# Fitting a nanobody to a DUF2845 domain-containing protein

The surface this nanobody covers runs from an arginine-bearing helix, across a patch of tryptophan, proline, valine and tyrosine, to a polar loop. It belongs to a DUF2845 domain-containing protein from Hyphomicrobiales.

Target sequence: MLLAISAAWLGFKALRNLSRKQALTRRREELIGKYGQEVAEEILAGKVWQGMSEPQLLDSWGSPVEVGREVIRNKVKETWKYGQTGKNRFLNRVYLENGIVIGWKN

Starting nanobody: EVQLQASGGGLVQPGGSLRLSCAASGIFDNILWASWYRQAPGKQREVVATIMGNGNTYYQDSVEGRFTISRDMAKNTVYLQMNSLKPEDTAVYFCNALFQGPYPRFYWGQGTQVTVSS

Co-folded model of the target and the binder:
Amino acid sequence: MLLAISAAWLGFKALRNLSRKQALTRRREELIGKYGQEVAEEILAGKVWQGMSEPQLLDSWGSPVEVGREVIRNKVKETWKYGQTGKNRFLNRVYLENGIVIGWKN
Amino acid sequence: EVQLQASGGGLVQPGGSLRLSCAASGIFDNILWASWYRQAPGKQREVVATIMGNGNTYYQDSVEGRFTISRDMAKNTVYLQMNSLKPEDTAVYFCNALFQGPYPRFYWGQGTQVTVSS
């Protein structure tokens, strides 16, 4: 009984770990297909950089909690806000101009 | 696509209690950070409560003292215990969470309806 339960528990852990590795491999292959290897690695690392596109930001950090948007002199300025910690407080803000990341504030 | 599932909503009378749950699939490890939001018909979505990586919490003024956010690291689940419910708490409740795992990004859950009515 105890050995059978222990073996089942260890087998369960091994299956979970394999599933996680397979999920990561599929995600890496998907991103490489979209953007090439160099960009895919940056996205997998959860990075943000100047020149990053909106689809890349979505792939890196996911959908934001809130988007502030302004149109000023034919420029669309957006602030993508993540990790809300208060009514108007967020862990991270990413600034975009015309769909391109121009900066961020942590 | 992976999504969180919020559950535990329902119809209750004023003064009643509900416990909401938000869980992810088994390929994610620990919940590192999470928030509950709510959206009433015709209103903007608003943050209700947050639990942060260090365990610190935030509550909207209107729910502080009545609602409690918590997490169970072993079950990869975030909870919202809602006590002393009022009609103005009626809304669809959503969760947003950051998990440790192969996809370290923010995920949104589908909502669960909470209705407080006499």
């Amino acid at each position: 009984m105890l050995l059978a339960i222990s073996a089942a528990w260890l087998g369960f852990k091994a299956l979970r770990n394999l599933s996680r590795k397979q999920a990561l491999t599929r995600r890496r292959e998907e991103l490489i297909g979209k953007y090439g290897q160099e960009v895919a690695e940056e996205i997998l690392a959860g990075k943000v950089w100047q020149g990053m596109s909106e689809p890349q930001l979505l792939d890196s950090w996911g959908s934001p909690v809130e988007v502030g948007r302004e149109v000023i002199r034919n420029k669309v300025k957006e602030t993508w806000k993540y990790g809300q910690t208060g009514k108007n407080r967020f862990l991270n803000r990413v600034y975009l101009e015309n769909g391109i990341v121009i900066g961020w504030k942590n | 696509e992976v999504q969180l599932q919020a559950s535990g909503g329902g119809l209750v009378q004023p003064g009643g209690s509900l416990r909401l749950s938000c869980a992810a699939s088994g390929i994610f490890d620990n919940i590192l950070w999470a928030s509950w939001y709510r959206q009433a018909p015709g209103k903007q979505r608003e943050v209700v409560a947050t639990i942060m990586g260090n365990g610190n919490t935030y509550y909207q003024d209107s729910v502080e003292g009545r609602f409690t956010i918590s997490r169970d690291m072993a079950k990869n689940t975030v909870y919202l215990q809602m006590n002393s419910l009022k009609p103005e708490d009626t809304a669809v409740y959503f969760c947003n969470a950051l998990f440790q795992g192969p996809y370290p990004r923010f995920y949104w859950g589908q909502g669960t309806q909470v209705t407080v009515s006499s």

Every structure and binding outcome here comes from computation rather than measurement. Numbering is sequential along each chain, not an antibody scheme. All edits are made to the binder, starting from the best version so far, called the working design. CDR1, CDR2 and CDR3 are its binding loops.

## Trial 1

Problem: Binder Asp29 forms a salt bridge with target Arg20, while binder Arg105 rests against target Trp61, near the like-charged Arg27. Would changing aspartate 29 to tyrosine and arginine 105 to histidine strengthen the grip?

Solution: No, the predicted grip weakens. No reliable binding pose emerges, and neither edit can be blamed alone.

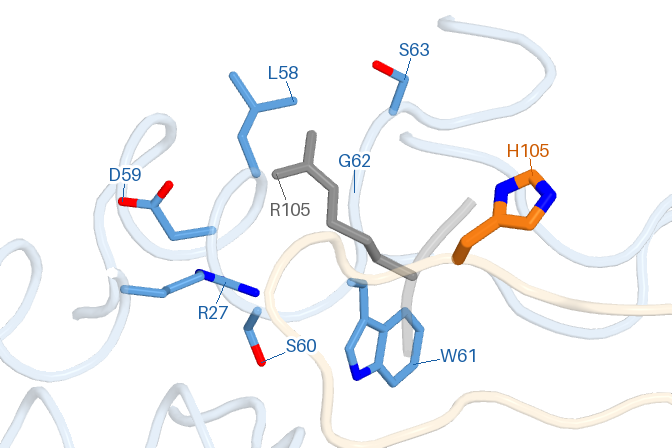
Arginine 105 to histidine, with the old side chain gray, the new one orange, and target residues including Arg27 and Trp61 blue. Each close-up shows one of several predicted models, with close polar atoms joined by dashes; the text goes by what most predictions agree on, which may be fewer bonds.

## Trial 2

Problem: What is the binding outcome of changing only arginine 105 to phenylalanine, in CDR3 beside target Trp61 and Arg27?

Solution: A large predicted reduction, with the binder's placement left uncertain. Removing the like charge is apparently not enough, at least when a rigid ring replaces the flexible side chain.

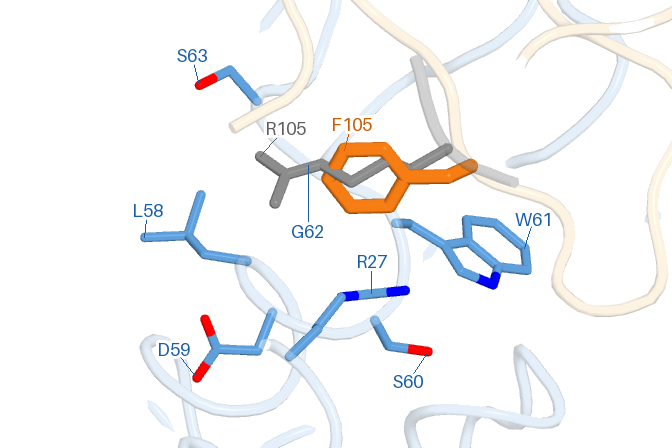
Arginine 105 to phenylalanine, with target Arg27, Ser60 and Trp61.

## Trial 3

Problem: Binder Phe106 lies against target Tyr82 and Gly83 and shares a backbone hydrogen bond with Trp61. How does changing phenylalanine 106 to leucine affect engagement?

Solution: Predicted engagement is stronger, and the edit joins the working design. Leucine keeps the backbone bond and meets target Pro64 and Val65 as the pose shifts, while binder Trp33 gains target Tyr82. A smaller hydrophobic side chain may let the binder settle more comfortably.

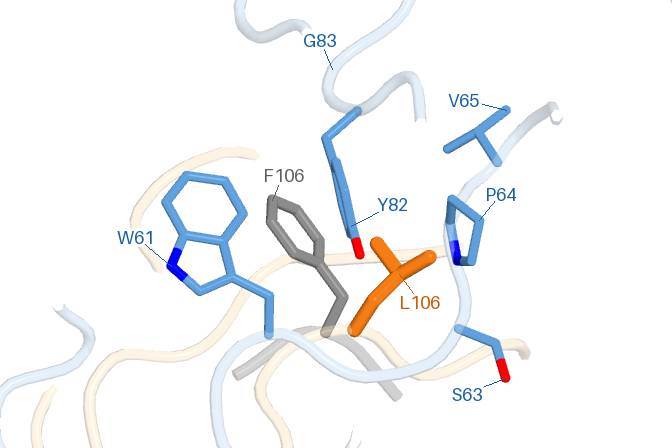
Phenylalanine 106 to leucine, with target Trp61, Pro64, Val65 and Tyr82.

## Trial 4

Problem: In CDR1, Ile27 leans on target Arg20. Suppose we change isoleucine 27 to arginine: what happens to binding?

Solution: Predicted binding decreases sharply. There is no dependable pose to inspect, but repulsion from target Arg20 is a plausible cause.

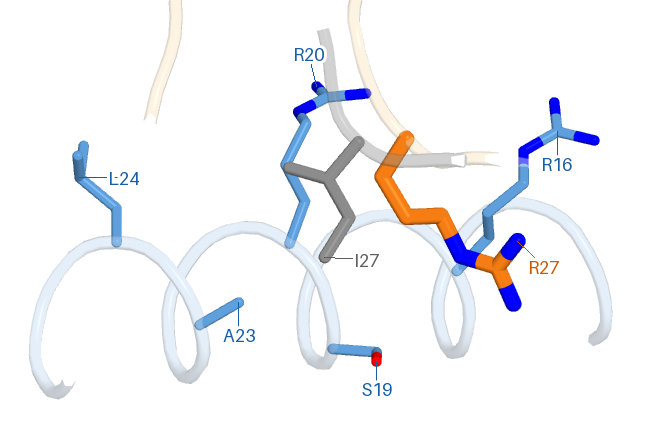
Isoleucine 27 to arginine, with target Arg16 and Arg20.

## Trial 5

Problem: Binder Tyr58 in CDR2 touches target Thr85. Binder Pro102 touches target Leu24 and hydrogen-bonds through its backbone to Arg27. Would changing tyrosine 58 to glutamine and proline 102 to glutamine tighten the grip?

Solution: No, the modelled grip is far weaker and the pose unresolved. Flexible polar side chains may replace ring packing poorly at either site.

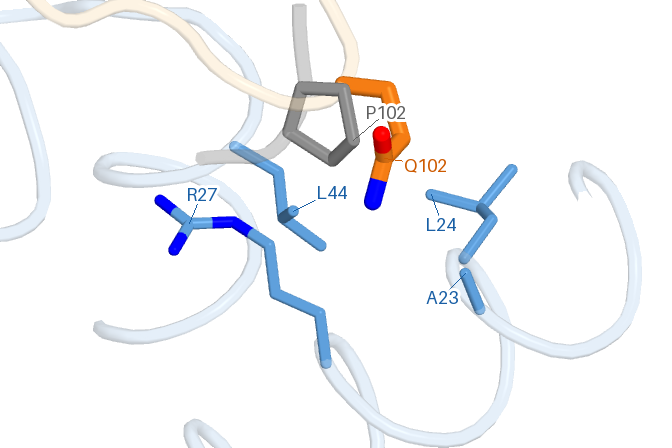
Proline 102 to glutamine, with target Leu24 and Arg27.

## Trial 6

Problem: Binder Trp33 covers target Tyr82, Gly83 and Leu91, while binder Pro102 meets target Leu24 and Arg27. What comes of changing tryptophan 33 to leucine and proline 102 to leucine?

Solution: A large reduction in predicted binding. Leu102 keeps proline's contacts and adds target Ala23, but Leu33 retains only target Gly83. Losing the broad tryptophan ring is a likely cost, though the edits are not separated.

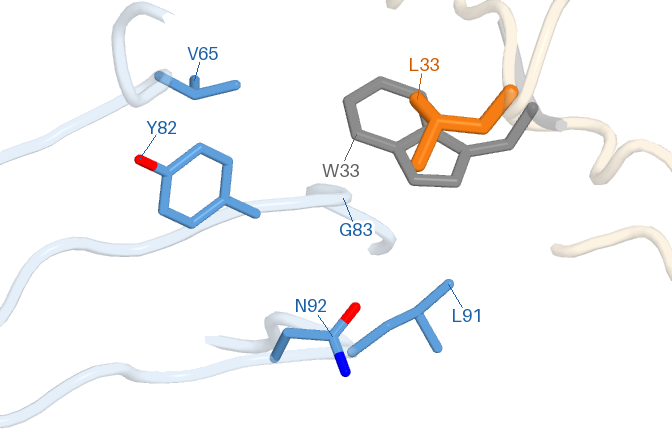
Tryptophan 33 to leucine, with target Tyr82, Gly83 and Leu91.

## Trial 7

Problem: Binder Arg105 now contacts target Gly46, Ser60 and Trp61, and binder Leu106 contacts target Pro64 and Val65. Both backbones bond to target Trp61. How does engagement respond to changing arginine 105 to tyrosine and leucine 106 to isoleucine?

Solution: Computed engagement is weaker. Tyr105 touches only target Gly62, and although Ile106 adds target Tyr82, both backbone bonds disappear. Their loss may outweigh the added packing.

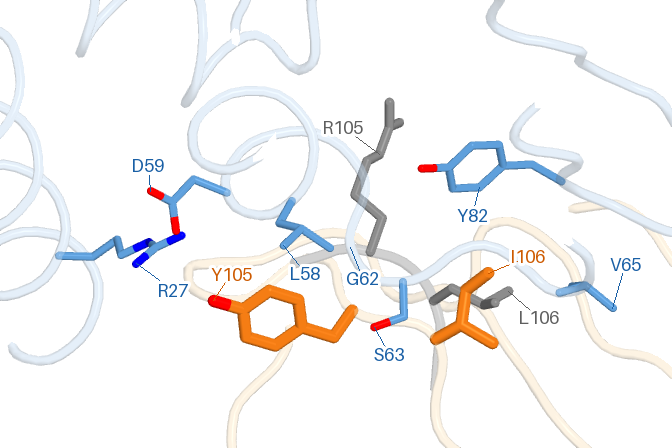
Arginine 105 to tyrosine and leucine 106 to isoleucine, with target Gly62, Val65 and Tyr82.

## Trial 8

Problem: Suppose we change leucine 106 to methionine, where it meets target Trp61, Pro64 and Val65. What happens to binding?

Solution: Predicted binding decreases. Methionine preserves those contacts and reaches target Tyr82, but binder Leu98 loses target Trp61. The longer side chain may disturb how the loop sits.

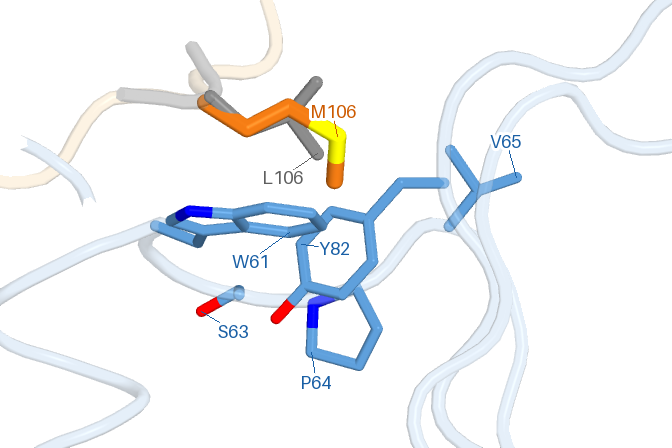
Leucine 106 to methionine, with target Trp61, Val65 and Tyr82.

## Trial 9

Problem: Binder Pro104 rests on target Asp59, and binder Leu106 on target Pro64 and Val65. Would changing proline 104 to isoleucine and leucine 106 to asparagine strengthen the hold?

Solution: No, the predicted hold weakens. In a shifted pose, Ile104 merely grazes target Leu44 and Ser60, and Asn106 trades its packing for a hydrogen bond to the target's Ser63 backbone. Lost loop stiffness or hydrophobic contact could be responsible.

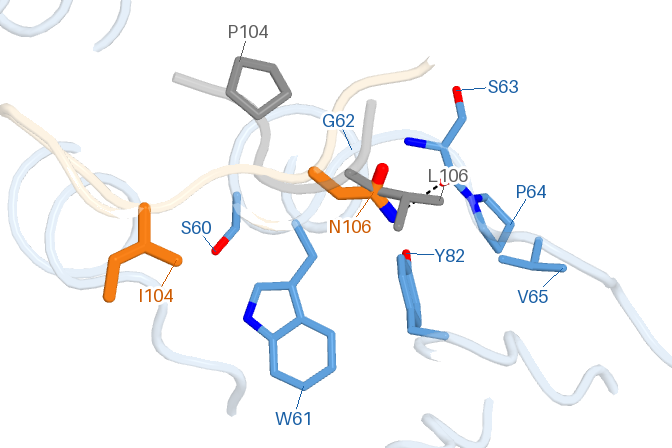
Proline 104 to isoleucine and leucine 106 to asparagine, with target Ser60, Trp61 and Ser63.

## Trial 10

Problem: Binder Tyr58 touches target Thr85, and binder Asn96 just brushes target Val65. What is the outcome of changing tyrosine 58 to threonine and asparagine 96 to histidine?

Solution: A large reduction in computed binding. Without a trustworthy pose, contacts cannot explain it.

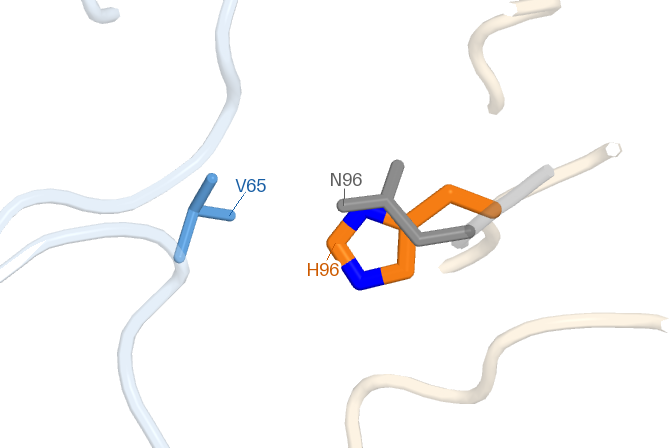
Asparagine 96 to histidine, with target Val65.

## Trial 11

Problem: Target Arg20 lightly touches binder Gly26 and hydrogen-bonds to the backbone of binder Phe28. What does changing glycine 26 to asparagine and phenylalanine 28 to tyrosine mean for engagement?

Solution: Weaker engagement is expected. Neither new residue holds a steady contact, and binder Arg105 loses its backbone bond to target Trp61. The pair may reshape CDR1 unfavorably.

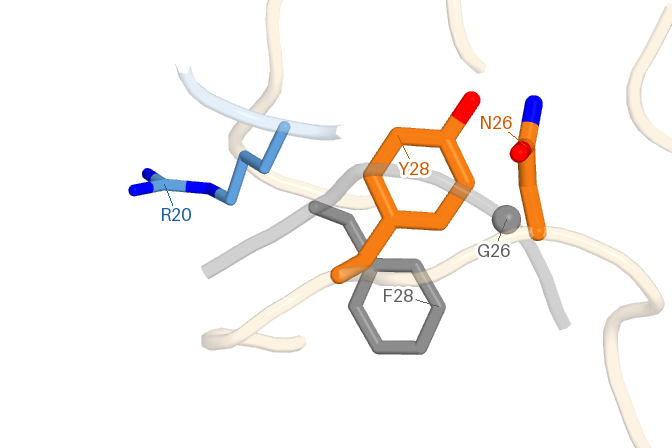
Glycine 26 to asparagine and phenylalanine 28 to tyrosine, with target Arg20.

## Trial 12

Problem: Suppose we change asparagine 96 to methionine, at the fringe of target Val65. What happens to binding?

Solution: Modelled binding decreases. Methionine still only skims that valine, while binder Leu98 and Arg105 lose contacts around target Ser60 and Trp61. Extra bulk here may displace CDR3.

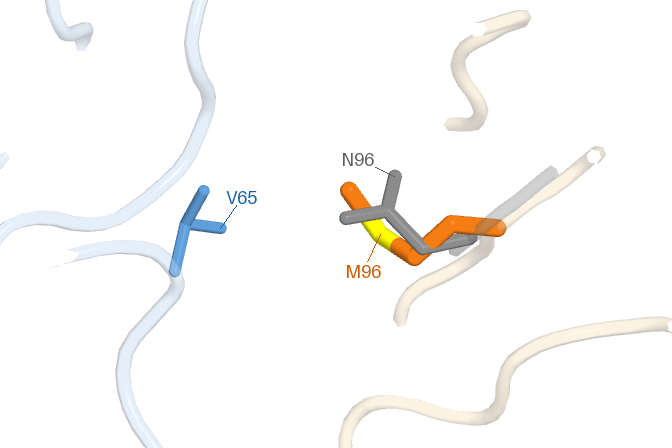
Asparagine 96 to methionine, with target Val65.

## Trial 13

Problem: Binder Tyr103 lies against target Arg27, and binder Arg105 against target Gly46, Ser60 and Trp61. Would changing tyrosine 103 to threonine and arginine 105 to aspartate strengthen the grip?

Solution: Yes, the predicted grip is far stronger, and both edits enter the working design. Thr103 has no stable partner, but Asp105 hydrogen-bonds to both backbone and side chain of target Ser63. These bonds, and perhaps relief of repulsion from target Arg27, may outweigh the lost backbone bonds to Trp61.

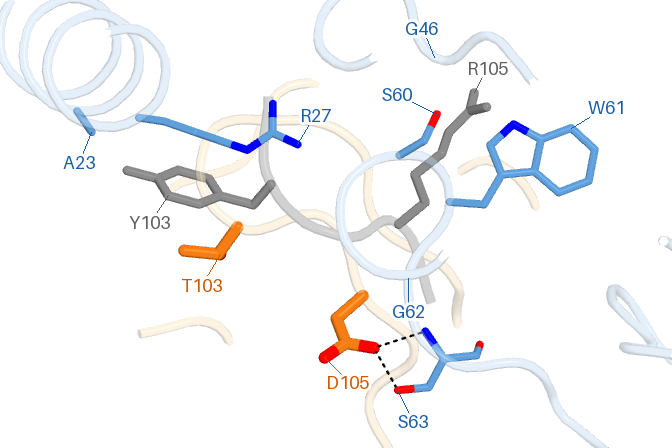
Tyrosine 103 to threonine and arginine 105 to aspartate, with target Arg27, Trp61 and Ser63.

## Trial 14

Problem: With binder Asp105 bonded to target Ser63, what is the outcome of changing aspartate 105 to arginine while keeping Thr103?

Solution: A large reduction in predicted binding. Arginine loses the serine bonds and scarcely reaches target Gly62. This single edit suggests that aspartate matters greatly in this version of the loop.

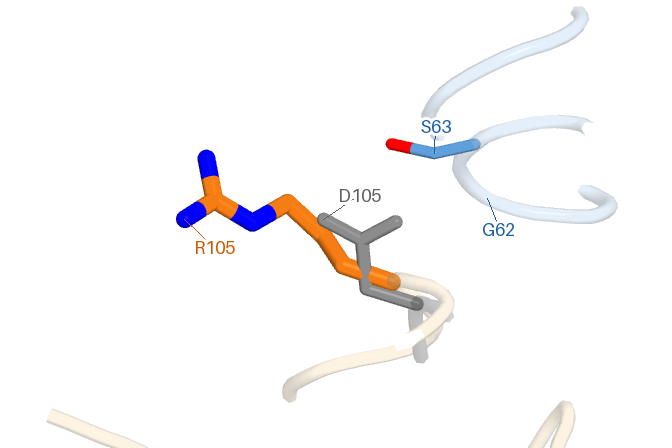
Aspartate 105 to arginine, with target Gly62 and Ser63.

## Trial 15

Problem: Binder Leu106 now sits against target Ser63 and Val65. How does changing leucine 106 to asparagine affect engagement?

Solution: Predicted engagement is far weaker. Asparagine bonds to the target's Ser63 backbone, but both it and binder Trp33 lose touch with target Val65. A polar bond seems a poor substitute for hydrophobic packing here.

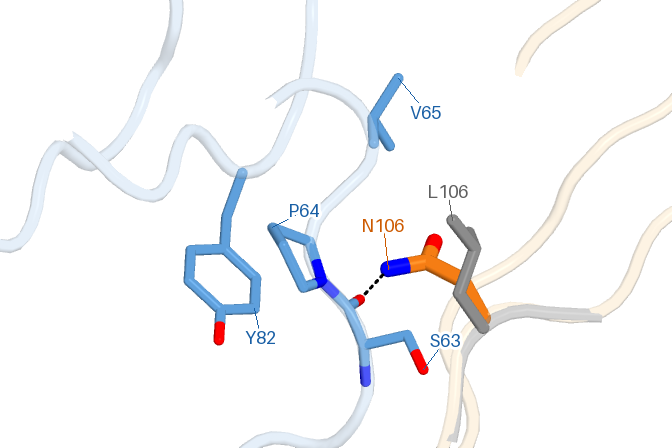
Leucine 106 to asparagine, with target Ser63 and Val65.

## Trial 16

Problem: Binder Leu98 grazes target Trp61, Ser63 and Tyr82, and binder Asp105 bonds to target Ser63. Suppose we change leucine 98 to phenylalanine and aspartate 105 to arginine: what happens to binding?

Solution: Predicted binding increases, and both edits are kept. Phe98 and Arg105 press against target Trp61, and the arginine bonds to the backbones of target Leu44 and Ser60. Binder Thr103 now hydrogen-bonds to target Arg27. Only Phe98 distinguishes this design from that of trial 14, so its larger ring probably supports a loop arrangement in which arginine is useful.

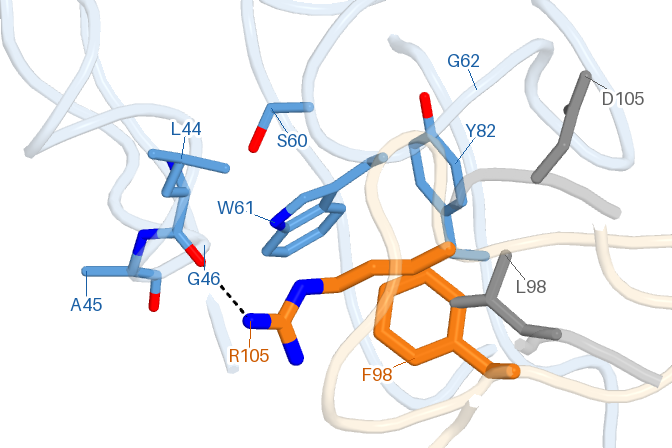
Leucine 98 to phenylalanine and aspartate 105 to arginine, with target Leu44, Ser60 and Trp61.

## Trial 17

Problem: Binder Ile27 touches target Arg20, while binder Leu106 now touches target Tyr82 and again bonds to Trp61. Would changing isoleucine 27 to leucine and leucine 106 to valine strengthen the grip?

Solution: No, the computed grip weakens greatly. Both positions keep their partners, so local contacts do not explain it. Binder Thr103 loses target Arg27 and Leu44, which suggests an indirect effect on CDR3.

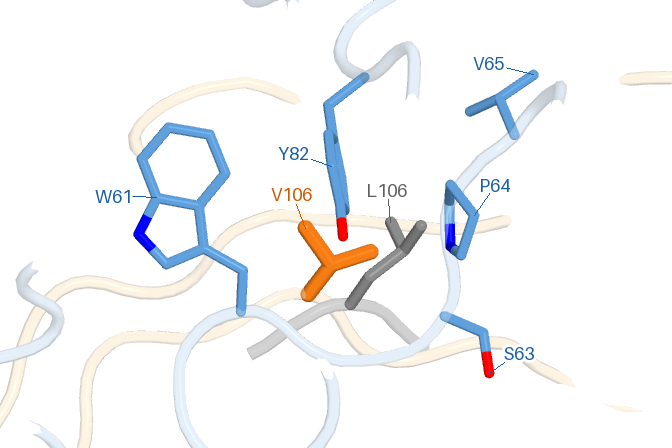
Leucine 106 to valine, with target Trp61 and Tyr82.

## What this target wants

The best design comes from trial 16 and is predicted to bind far better than the start. It carries leucine 98 to phenylalanine, tyrosine 103 to threonine and phenylalanine 106 to leucine, with position 105 back at arginine.

Final nanobody: EVQLQASGGGLVQPGGSLRLSCAASGIFDNILWASWYRQAPGKQREVVATIMGNGNTYYQDSVEGRFTISRDMAKNTVYLQMNSLKPEDTAVYFCNAFFQGPTPRLYWGQGTQVTVSS

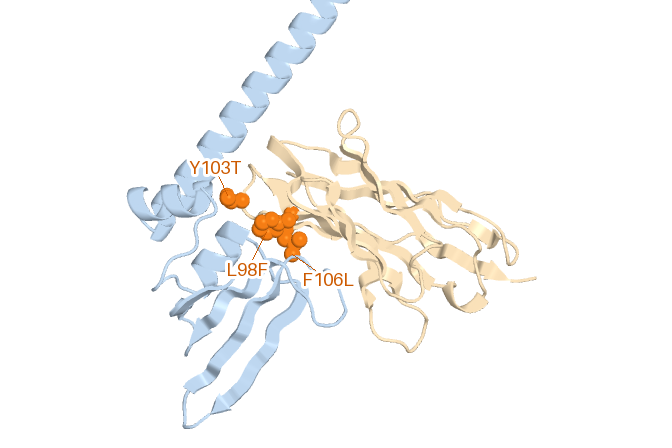
The final complex, with the target pale blue, the binder pale orange and side chains that differ from the start as orange spheres.

The predictions favor a CDR3 fitted around target Trp61: an aromatic ring at 98, a small hydrogen-bonding threonine at 103 facing target Arg27, and leucine at 106. Position 105 depends on its neighbors. Alongside Thr103, aspartate is preferred when 98 is leucine, while arginine works well with Phe98.

Elsewhere, the favored design keeps hydrophobic Ile27 against target Arg20 and broad Trp33 across target Tyr82, Gly83 and Leu91. Binder Tyr37, Val47, Thr50 and Tyr58 hold the target loop from Gln84 to Gly86, and binder Arg45 and Trp108 meet target Val65, although no trial tests these six individually.

The predictions argue against arginine at 27, extra bulk at 96, aromatic rings at 105 and polar asparagine at 106. Even designs with close hydrophobic relatives of Leu106 fare worse, so each side chain is best judged by how the whole loop sits.